Researcher: The target is the TfoX N-terminal domain-containing protein from Candidatus Staskawiczbacteria: MVKDNSFYKYIIYDVLHNIQGITSKSMFGGWGIYKNGKIFAIIIENELYFKESSGNKKYFEHISSHKFSYDRKGKTIEMAYWLVPEELLENRQEIRELLEISIK

The starting nanobody, numbered sequentially along its chain, is: QVQLQESGGGSVQAGGSLRLSCVASGSIFDFLRVDWYRQAPGKQRELVAGIYPSGNTNYGDFVKGRFTISRDNAKNTVYLQMDSLKPEDTAVYYCAATPLRGLRTTPDYWGHGTQVTVSS

Predicted complex (target, then binder):
């Protein structure tokens, strides 16, 4: 898979603009996104996923989101990372509210 | 899913104060934006104040510092402290709630309303 830097730049420099402590790390297949050194999100195939936490699981279930999954050795492997809807990405206030809920 | 119950309405003389409460049922309070709206007879319902899970707030222009919205997440409760009340604040006040989900203009959940009457 080829990384798509346009979506990464959108997330880092627009959606997460001016949030303190945000760093990122290139990974095979995408990007890891960290708050104060702790991973809280990944970018894969032009989609943003938030790491599941006790604070955000019910939220993602309520909006009927899904976890990132991939196939390995004939099995589907599901990661504890929930899709963040595109509609939320367009509302910086609400994405920041979700981030705060997620990292508590 | 979410049920909202307002309380604290009533009658008061101009210049007085009231504190409205909105208790939310359900397990999703921590990701609700909660708003107070009001509707006077013959008028459109209008936003009074809103509060996000983080505590970030916004107010309608007519409030001019007289009202304060707050939340107590441990009690699943949102408050509207109304000070320096004027007769034009007379209305039914509604608690409303919206889960975080981006592009929305209308709240998902509404209370039944509580009457506030301010006499001169």
């Amino acid at each position: 898979m080829v990384k798509d830097n346009s979506f990464y730049k959108y997330i880092i420099y627009d959606v997460l603009h001016n949030i303190q402590g945000i760093t990122s790390k290139s990974m095979f297949g995408g990007w890891g996104i960290y708050k104060n050194g702790k991973i809280f999100a990944i970018i894969i195939e032009n989609e943003l996923y938030f790491k599941e936490s006790s604070g955000n699981k019910k939220y993602f279930e309520h909006i009927s989101s899904h976890k990132f999954s991939y196939d390995r050795k004939g099995k589907t492997i599901e990661m504890a990372y929930w899709l963040v809807p595109e509609e939320l990405l367009e509302n910086r206030q609400e994405i920041r509210e979700l981030l705060e809920i997620s990292i508590k | 899913q979410v049920q909202l119950q307002e309380s604290g309405g009533g009658s008061v003389q101009a210049g007085g104060s009231l504190r409205l409460s909105c208790v939310a049922s359900g397990s999703i309070f921590d990701f609700l934006r909660v708003d107070w709206y009001r509707q006077a007879p013959g008028k459109q319902r209008e936003l009074v104040a809103g509060i996000y899970p983080s505590g970030n707030t916004n107010y309608g222009d007519f409030v001019k510092g007289r009202f304060t919205i707050s939340r107590d997440n441990a009690k699943n409760t949102v408050y509207l402290q109304m000070d320096s009340l004027k007769p034009e604040d007379t209305a039914v006040y509604y608690c409303a709630a919206t889960p975080l989900r981006g592009l929305r203009t209308t709240p998902d959940y509404w209370g039944h309303g509580t009457q506030v009457t301010v006499s001169s």

Modeller: All structures and binding outcomes here are computed, not measured.

Researcher: What does the swap Thr106Ser do in the nanobody's CDR3?

Modeller: Predicted affinity is essentially unchanged. Neither side chain makes steady contact with the target, so the starting design remains the template, the best so far on which each candidate is built.

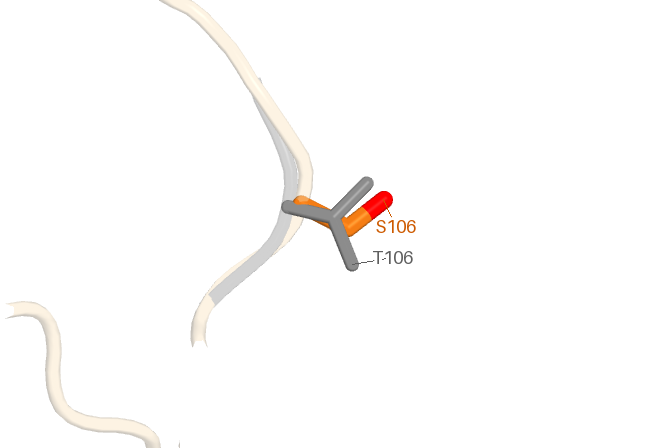
Thr106Ser, with no target residue near enough to draw; close-ups show old side chains gray, new ones orange and target residues blue. These views use one predicted model apiece and draw its polar contacts as dashes; only those that persist from model to model count as bonds in the text.

Researcher: And Gly102Tyr, in the same loop?

Modeller: Predicted affinity falls. The glycine backbone hydrogen-bonds to target Asn91 and Glu94, whereas tyrosine only grazes Glu94. The nanobody's Leu100 also loses its backbone bond to target Tyr59. A bulky ring probably keeps the loop from settling close.

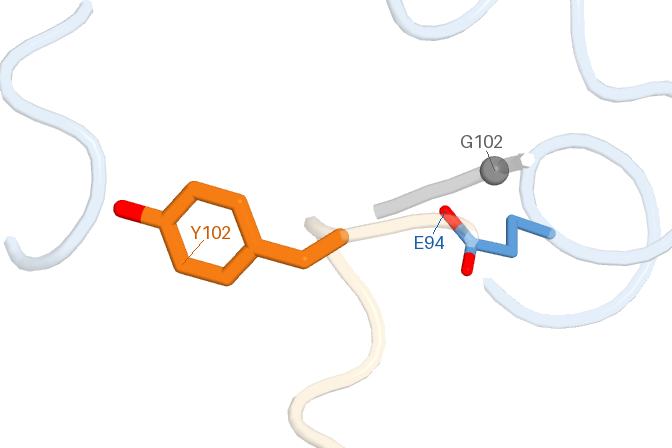
Gly102Tyr beside target Glu94, with the old binder laid onto the new pose.

Researcher: What about Ser27Gln in CDR1 with Pro53Gln in CDR2?

Modeller: The predicted effect is strongly negative. Serine rested against target Lys58, and proline against target Glu97 and Ile101. The candidate has no reliable docking position, so there are no new contacts to show which glutamine is responsible.

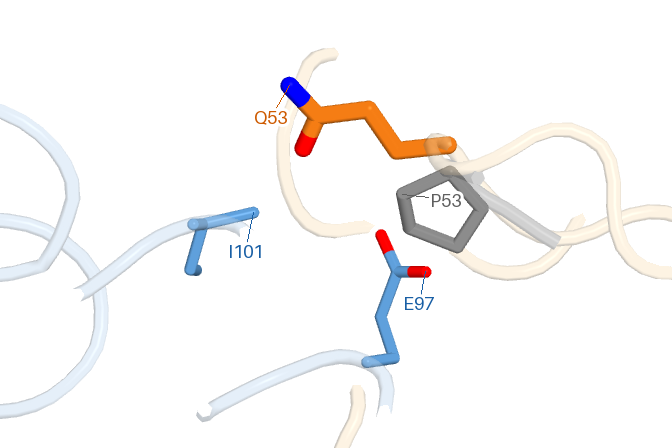
Pro53Gln near target Glu97 and Ile101.

Researcher: Suppose CDR3 takes Leu100Tyr and Arg101Tyr.

Modeller: That is predicted to impair binding severely. Leucine nestled among target Tyr59, Glu94, Glu97 and Leu98, while the arginine backbone bonded to Glu94. Two large rings may crowd this patch, though no dependable complex emerges to confirm it.

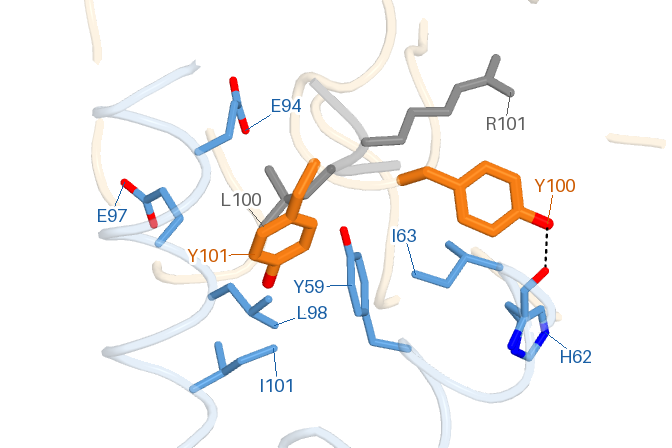
Leu100Tyr and Arg101Tyr with target residues including Tyr59, Glu94 and Leu98.

Researcher: How does Phe31Leu fare in CDR1?

Modeller: Predicted affinity falls sharply. Phenylalanine lay against target Lys58, Tyr59 and His62, and with leucine the placement becomes uncertain. Since leucine is also hydrophobic, the ring's size and flat face probably matter.

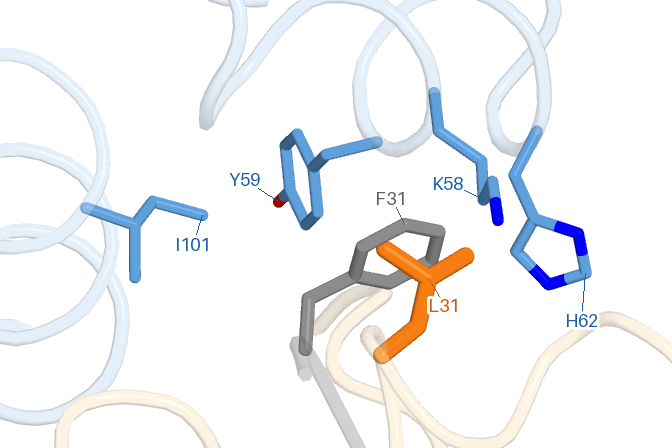
Phe31Leu near target Lys58, Tyr59 and His62.

Researcher: And Leu100Tyr paired with Gly102Glu?

Modeller: The predicted effect is strongly negative, with no credible binding arrangement. Both original residues made backbone bonds to the target. Glutamate could be repelled by target Glu94, but its effect cannot be separated from the tyrosine's.

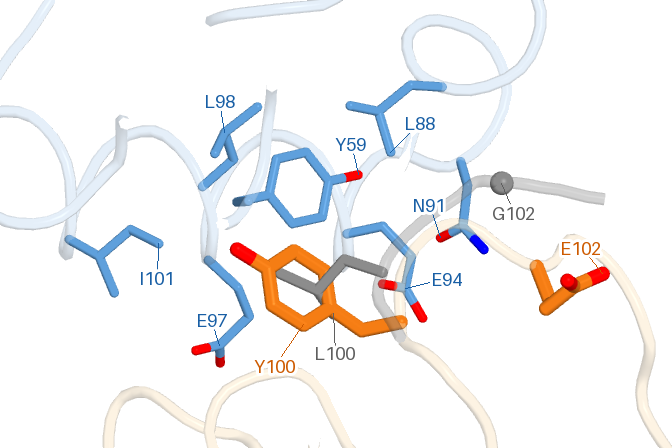
Leu100Tyr and Gly102Glu near target Tyr59, Asn91 and Glu94.

Researcher: What follows from Arg101Leu and Tyr109Leu, both in CDR3?

Modeller: Predicted affinity falls steeply, and the docking is unresolved. Arginine bonded to target Glu94 through its backbone, which leucine could also do, and tyrosine only brushed target His62. Those contacts don't explain such a loss.

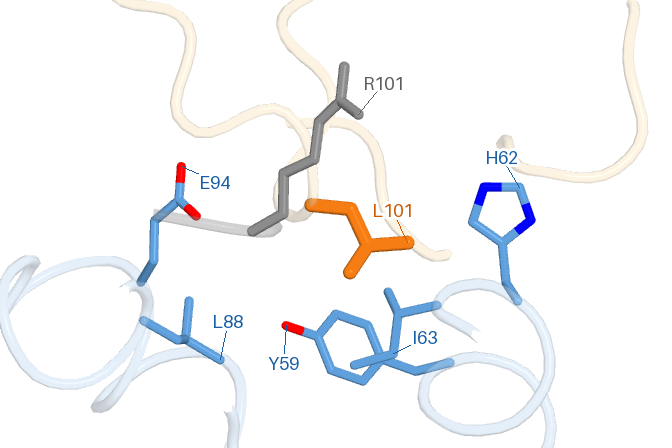
Arg101Leu with target residues including Tyr59, Leu88 and Glu94.

Researcher: How about Gly102Ser with neighbouring Leu103Ile?

Modeller: Together they are predicted to impair binding greatly, leaving no trustworthy pose. Leucine hardly reached target Glu87 and Glu90, while glycine bonded to target Asn91 and Glu94. The loop may need glycine's backbone freedom, though this pair doesn't isolate that.

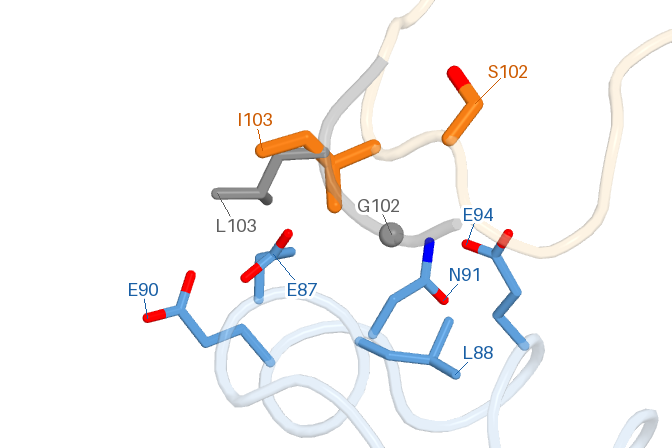
Gly102Ser and Leu103Ile near target Glu87, Asn91 and Glu94.

Researcher: In CDR1, what do Ser27Phe and Asp30Gly do?

Modeller: Their predicted effect is strongly negative. Serine touched target Lys58, and aspartate just skimmed target Ile101. Added bulk or a looser backbone could disturb the loop, but the modelled complex is too uncertain to say.

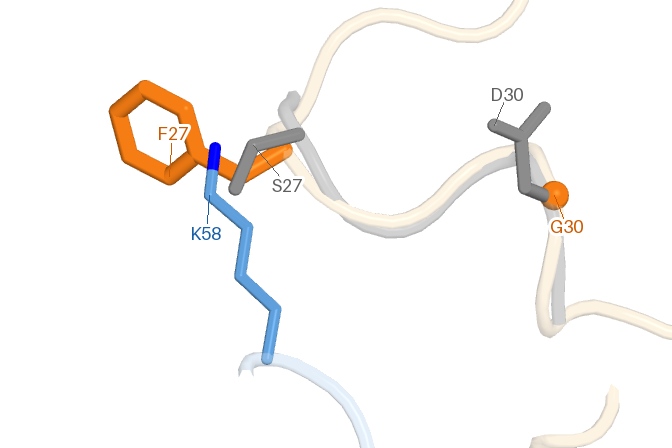
Ser27Phe and Asp30Gly near target Lys58, overlaid on the template's pose.

Researcher: And Asn56Gln in CDR2 with Leu103Ile in CDR3?

Modeller: Predicted affinity rises. The longer glutamine trades asparagine's hydrogen bond to target Glu97 for packing against target Gln93. Isoleucine settles against target Glu87, which leucine scarcely reached, and the nanobody's Tyr52 gains a hydrogen bond to target Glu94. Neither swap can take sole credit, and both enter the template.

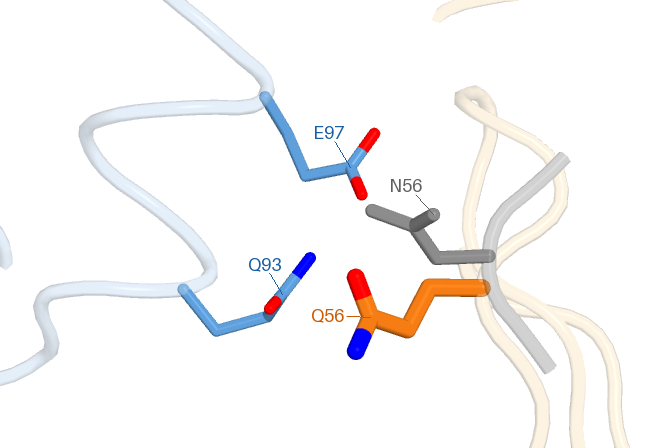
Asn56Gln beside target Gln93 and Glu97.

Researcher: On that template, what does Arg101Phe do?

Modeller: It is predicted to impair binding. The ring keeps the backbone bond to target Glu94 and adds packing against target Tyr59, Ile63, Leu88 and Leu98. However, the nanobody shifts: its Asp30 gains a salt bridge to target Lys58, but its Tyr52 loses Glu94 and its Ile28 leaves target His62. Filling one hydrophobic patch apparently costs more elsewhere.

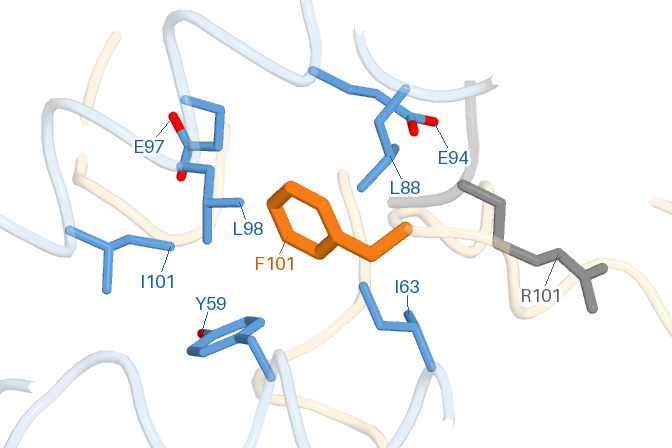
Arg101Phe among target Tyr59, Ile63, Leu88, Glu94 and Leu98.

Researcher: What about Ile28Thr in CDR1 with Pro53Lys in CDR2?

Modeller: Predicted affinity falls a long way. Isoleucine leaned on target His62 and proline on target Glu97. Lysine might seem suited to that acidic neighbour, but no convincing pose forms, and either swap could be the cause.

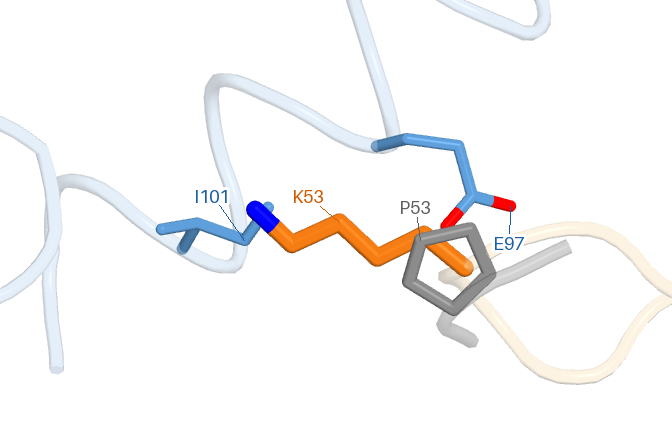
Pro53Lys near target Glu97 and Ile101, overlaid on the template's pose.

Researcher: And Ser54Asp in CDR2 with Tyr109Arg in CDR3?

Modeller: The predicted effect is strongly negative, with the nanobody's position left uncertain. Serine hydrogen-bonded to target Glu97 through both backbone and side chain, while tyrosine only grazed target His62. Aspartate would put like charges together, a plausible cause, though arginine may contribute.

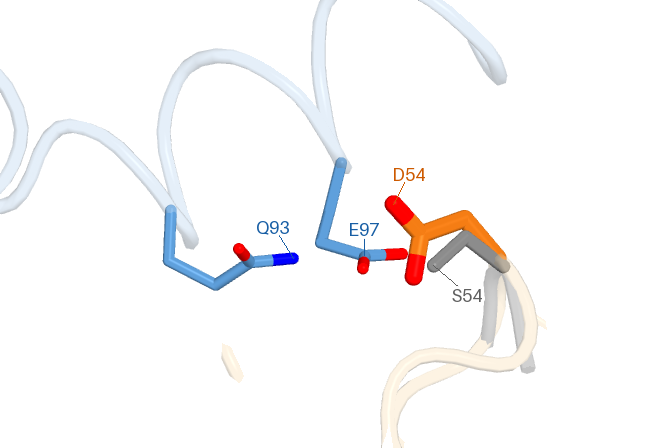
Ser54Asp near target Gln93 and Glu97, overlaid on the template's pose.

Researcher: How do Leu100Phe and Arg101Ser fare together?

Modeller: Predicted affinity holds about level, so the template stays. Phenylalanine keeps leucine's contacts with target Tyr59, Glu94 and Glu97, and serine keeps the backbone bond to Glu94, suggesting arginine's charge is dispensable here. The nanobody's Phe31 gains target Leu98, while its Tyr52 loses Glu94 and its Pro99 loses target His62.

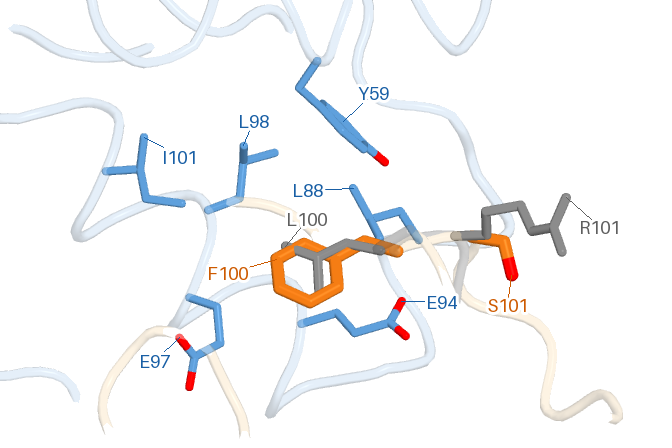
Leu100Phe and Arg101Ser near target Tyr59, Glu94, Glu97 and Leu98.

Researcher: What happens with Ile28Thr and Phe31Lys in CDR1?

Modeller: They are predicted to impair binding severely, and no firm docking emerges. Isoleucine contacted target His62, and phenylalanine covered target Gly55, Lys58, Tyr59 and Ile101. Losing the ring probably hurts, as it did with leucine, though threonine's share is unknown.

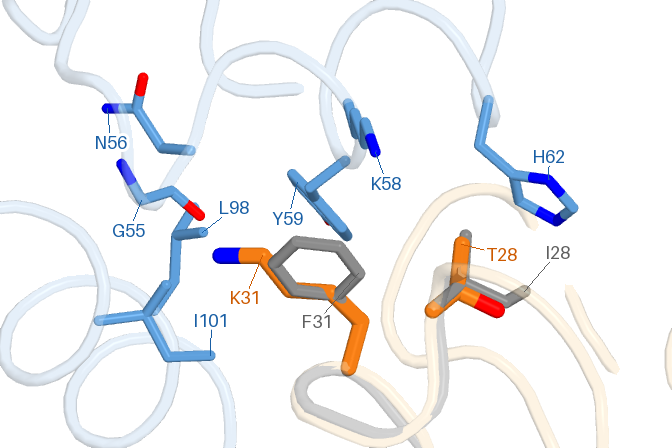
Phe31Lys and Ile28Thr near target Lys58, Tyr59 and His62, overlaid on the template's pose.

Researcher: And Thr106Ser combined with Tyr109Trp?

Modeller: The predicted effect is positive. Tryptophan's larger ring lies against target His62, which tyrosine only brushed, and the nanobody's Gly102 recovers a backbone bond to target Asn91. Serine still makes no steady contact and was neutral alone on the earlier template, so tryptophan is the likelier contributor. Both swaps are carried forward.

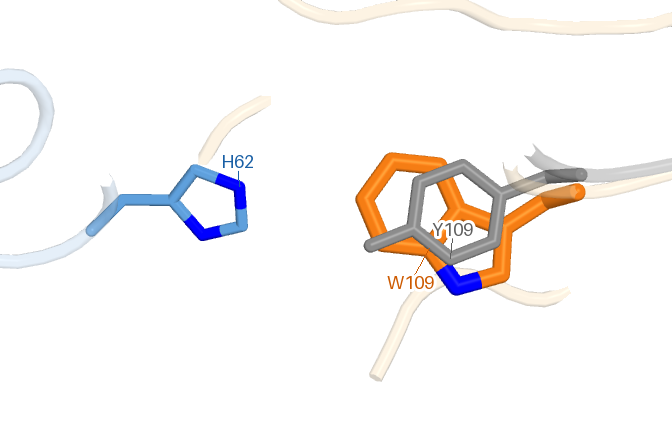
Tyr109Trp beside target His62.

Researcher: What do Ser27Gln and Leu100His do?

Modeller: Predicted affinity falls sharply, with no reliable pose. Serine was only marginally in contact with target Lys58, whereas leucine packed among target Tyr59, Glu94, Glu97 and Leu98. Polar histidine may suit that partly hydrophobic site poorly, but Ser27Gln also appeared in an earlier large drop.

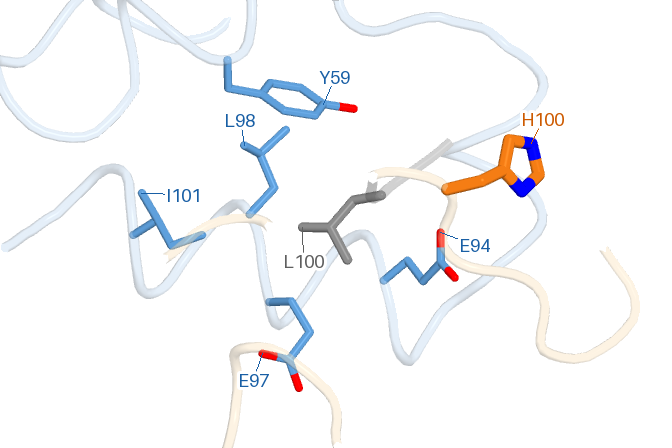
Leu100His near target Tyr59, Glu94, Glu97 and Leu98, overlaid on the template's pose.

Researcher: How about Pro53His in CDR2?

Modeller: It is predicted to improve binding and joins the template. Proline simply rested on target Glu97. Histidine makes a backbone hydrogen bond to that residue, packs against target Glu100 and Ile101, and hydrogen-bonds to target Lys104. A ring offering both packing and polar atoms seems to suit this mixed surface. CDR1 adjusts too, with its Ile28 moving from target His62 to Lys58 and Tyr59.

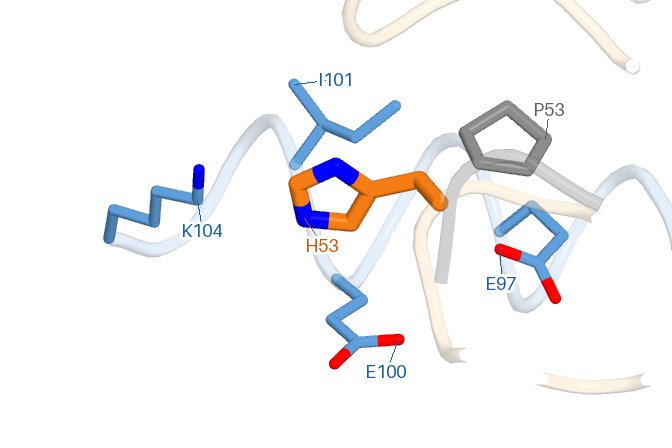
Pro53His beside target Glu97, Glu100, Ile101 and Lys104.

Researcher: And Phe31Lys with Arg101Lys?

Modeller: The predicted effect is strongly negative, and the docking becomes uncertain. Arginine's backbone bond to target Glu94 should be available to lysine too. Phenylalanine covered target Gly55, Asn56, Tyr59, Leu98 and Ile101, so putting a charge on that largely nonpolar patch is the likelier cause.

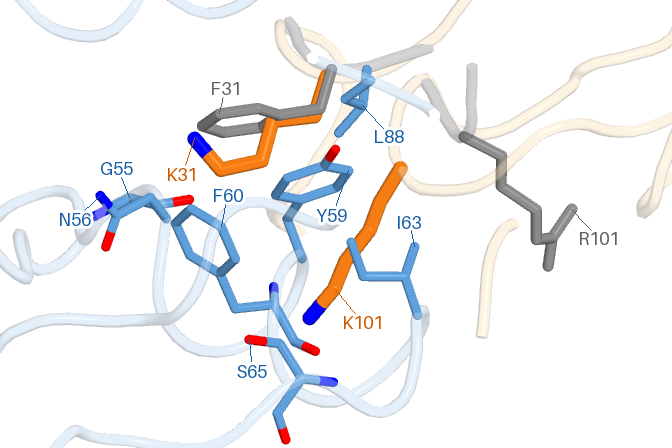
Phe31Lys and Arg101Lys with target residues including Gly55, Tyr59 and Leu88, overlaid on the template's pose.

Researcher: Which design comes out best overall?

Modeller: The template carrying Pro53His, Asn56Gln, Leu103Ile, Thr106Ser and Tyr109Trp. Its predicted affinity is far above the start's, and its interface is modelled with confidence. Its sequence is: QVQLQESGGGSVQAGGSLRLSCVASGSIFDFLRVDWYRQAPGKQRELVAGIYHSGQTNYGDFVKGRFTISRDNAKNTVYLQMDSLKPEDTAVYYCAATPLRGIRTSPDWWGHGTQVTVSS

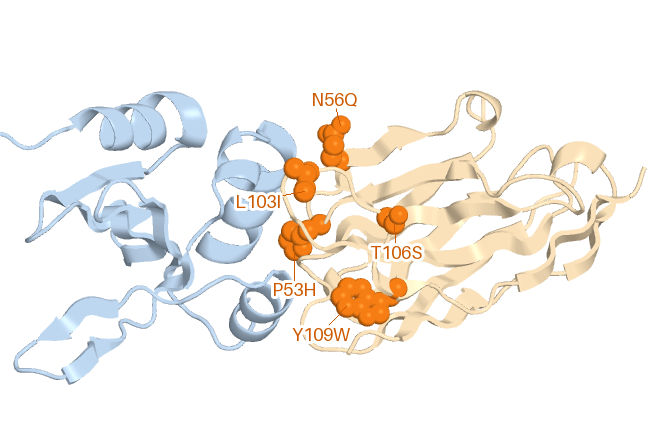
The whole final complex, target pale blue and binder pale orange, with side chains that differ from the start as orange spheres.

Researcher: What does this target want from a binder?

Modeller: The predictions favor hydrophobic cover over target Tyr59, Leu98 and Ile101, supplied by the nanobody's Phe31 and Leu100, with phenylalanine tolerated at 100 alongside Ser101. They also favor hydrogen-bond donors facing target Glu94 and Glu97: the nanobody's Tyr52, His53 and Ser54, and its backbone at 101 and 102, with glycine at 102. Around that core, they favor histidine at 53 reaching target Lys104, tryptophan at 109 against target His62, and the pairing of Gln56 and Ile103 against target Gln93 and Glu87.

They argue against leucine at nanobody position 31, phenylalanine at 101 and tyrosine at 102. Less certainly, since these came in paired swaps, they disfavor lysine at 31, polar rings at 100, and acidic side chains at 54 or 102 facing the target's glutamates.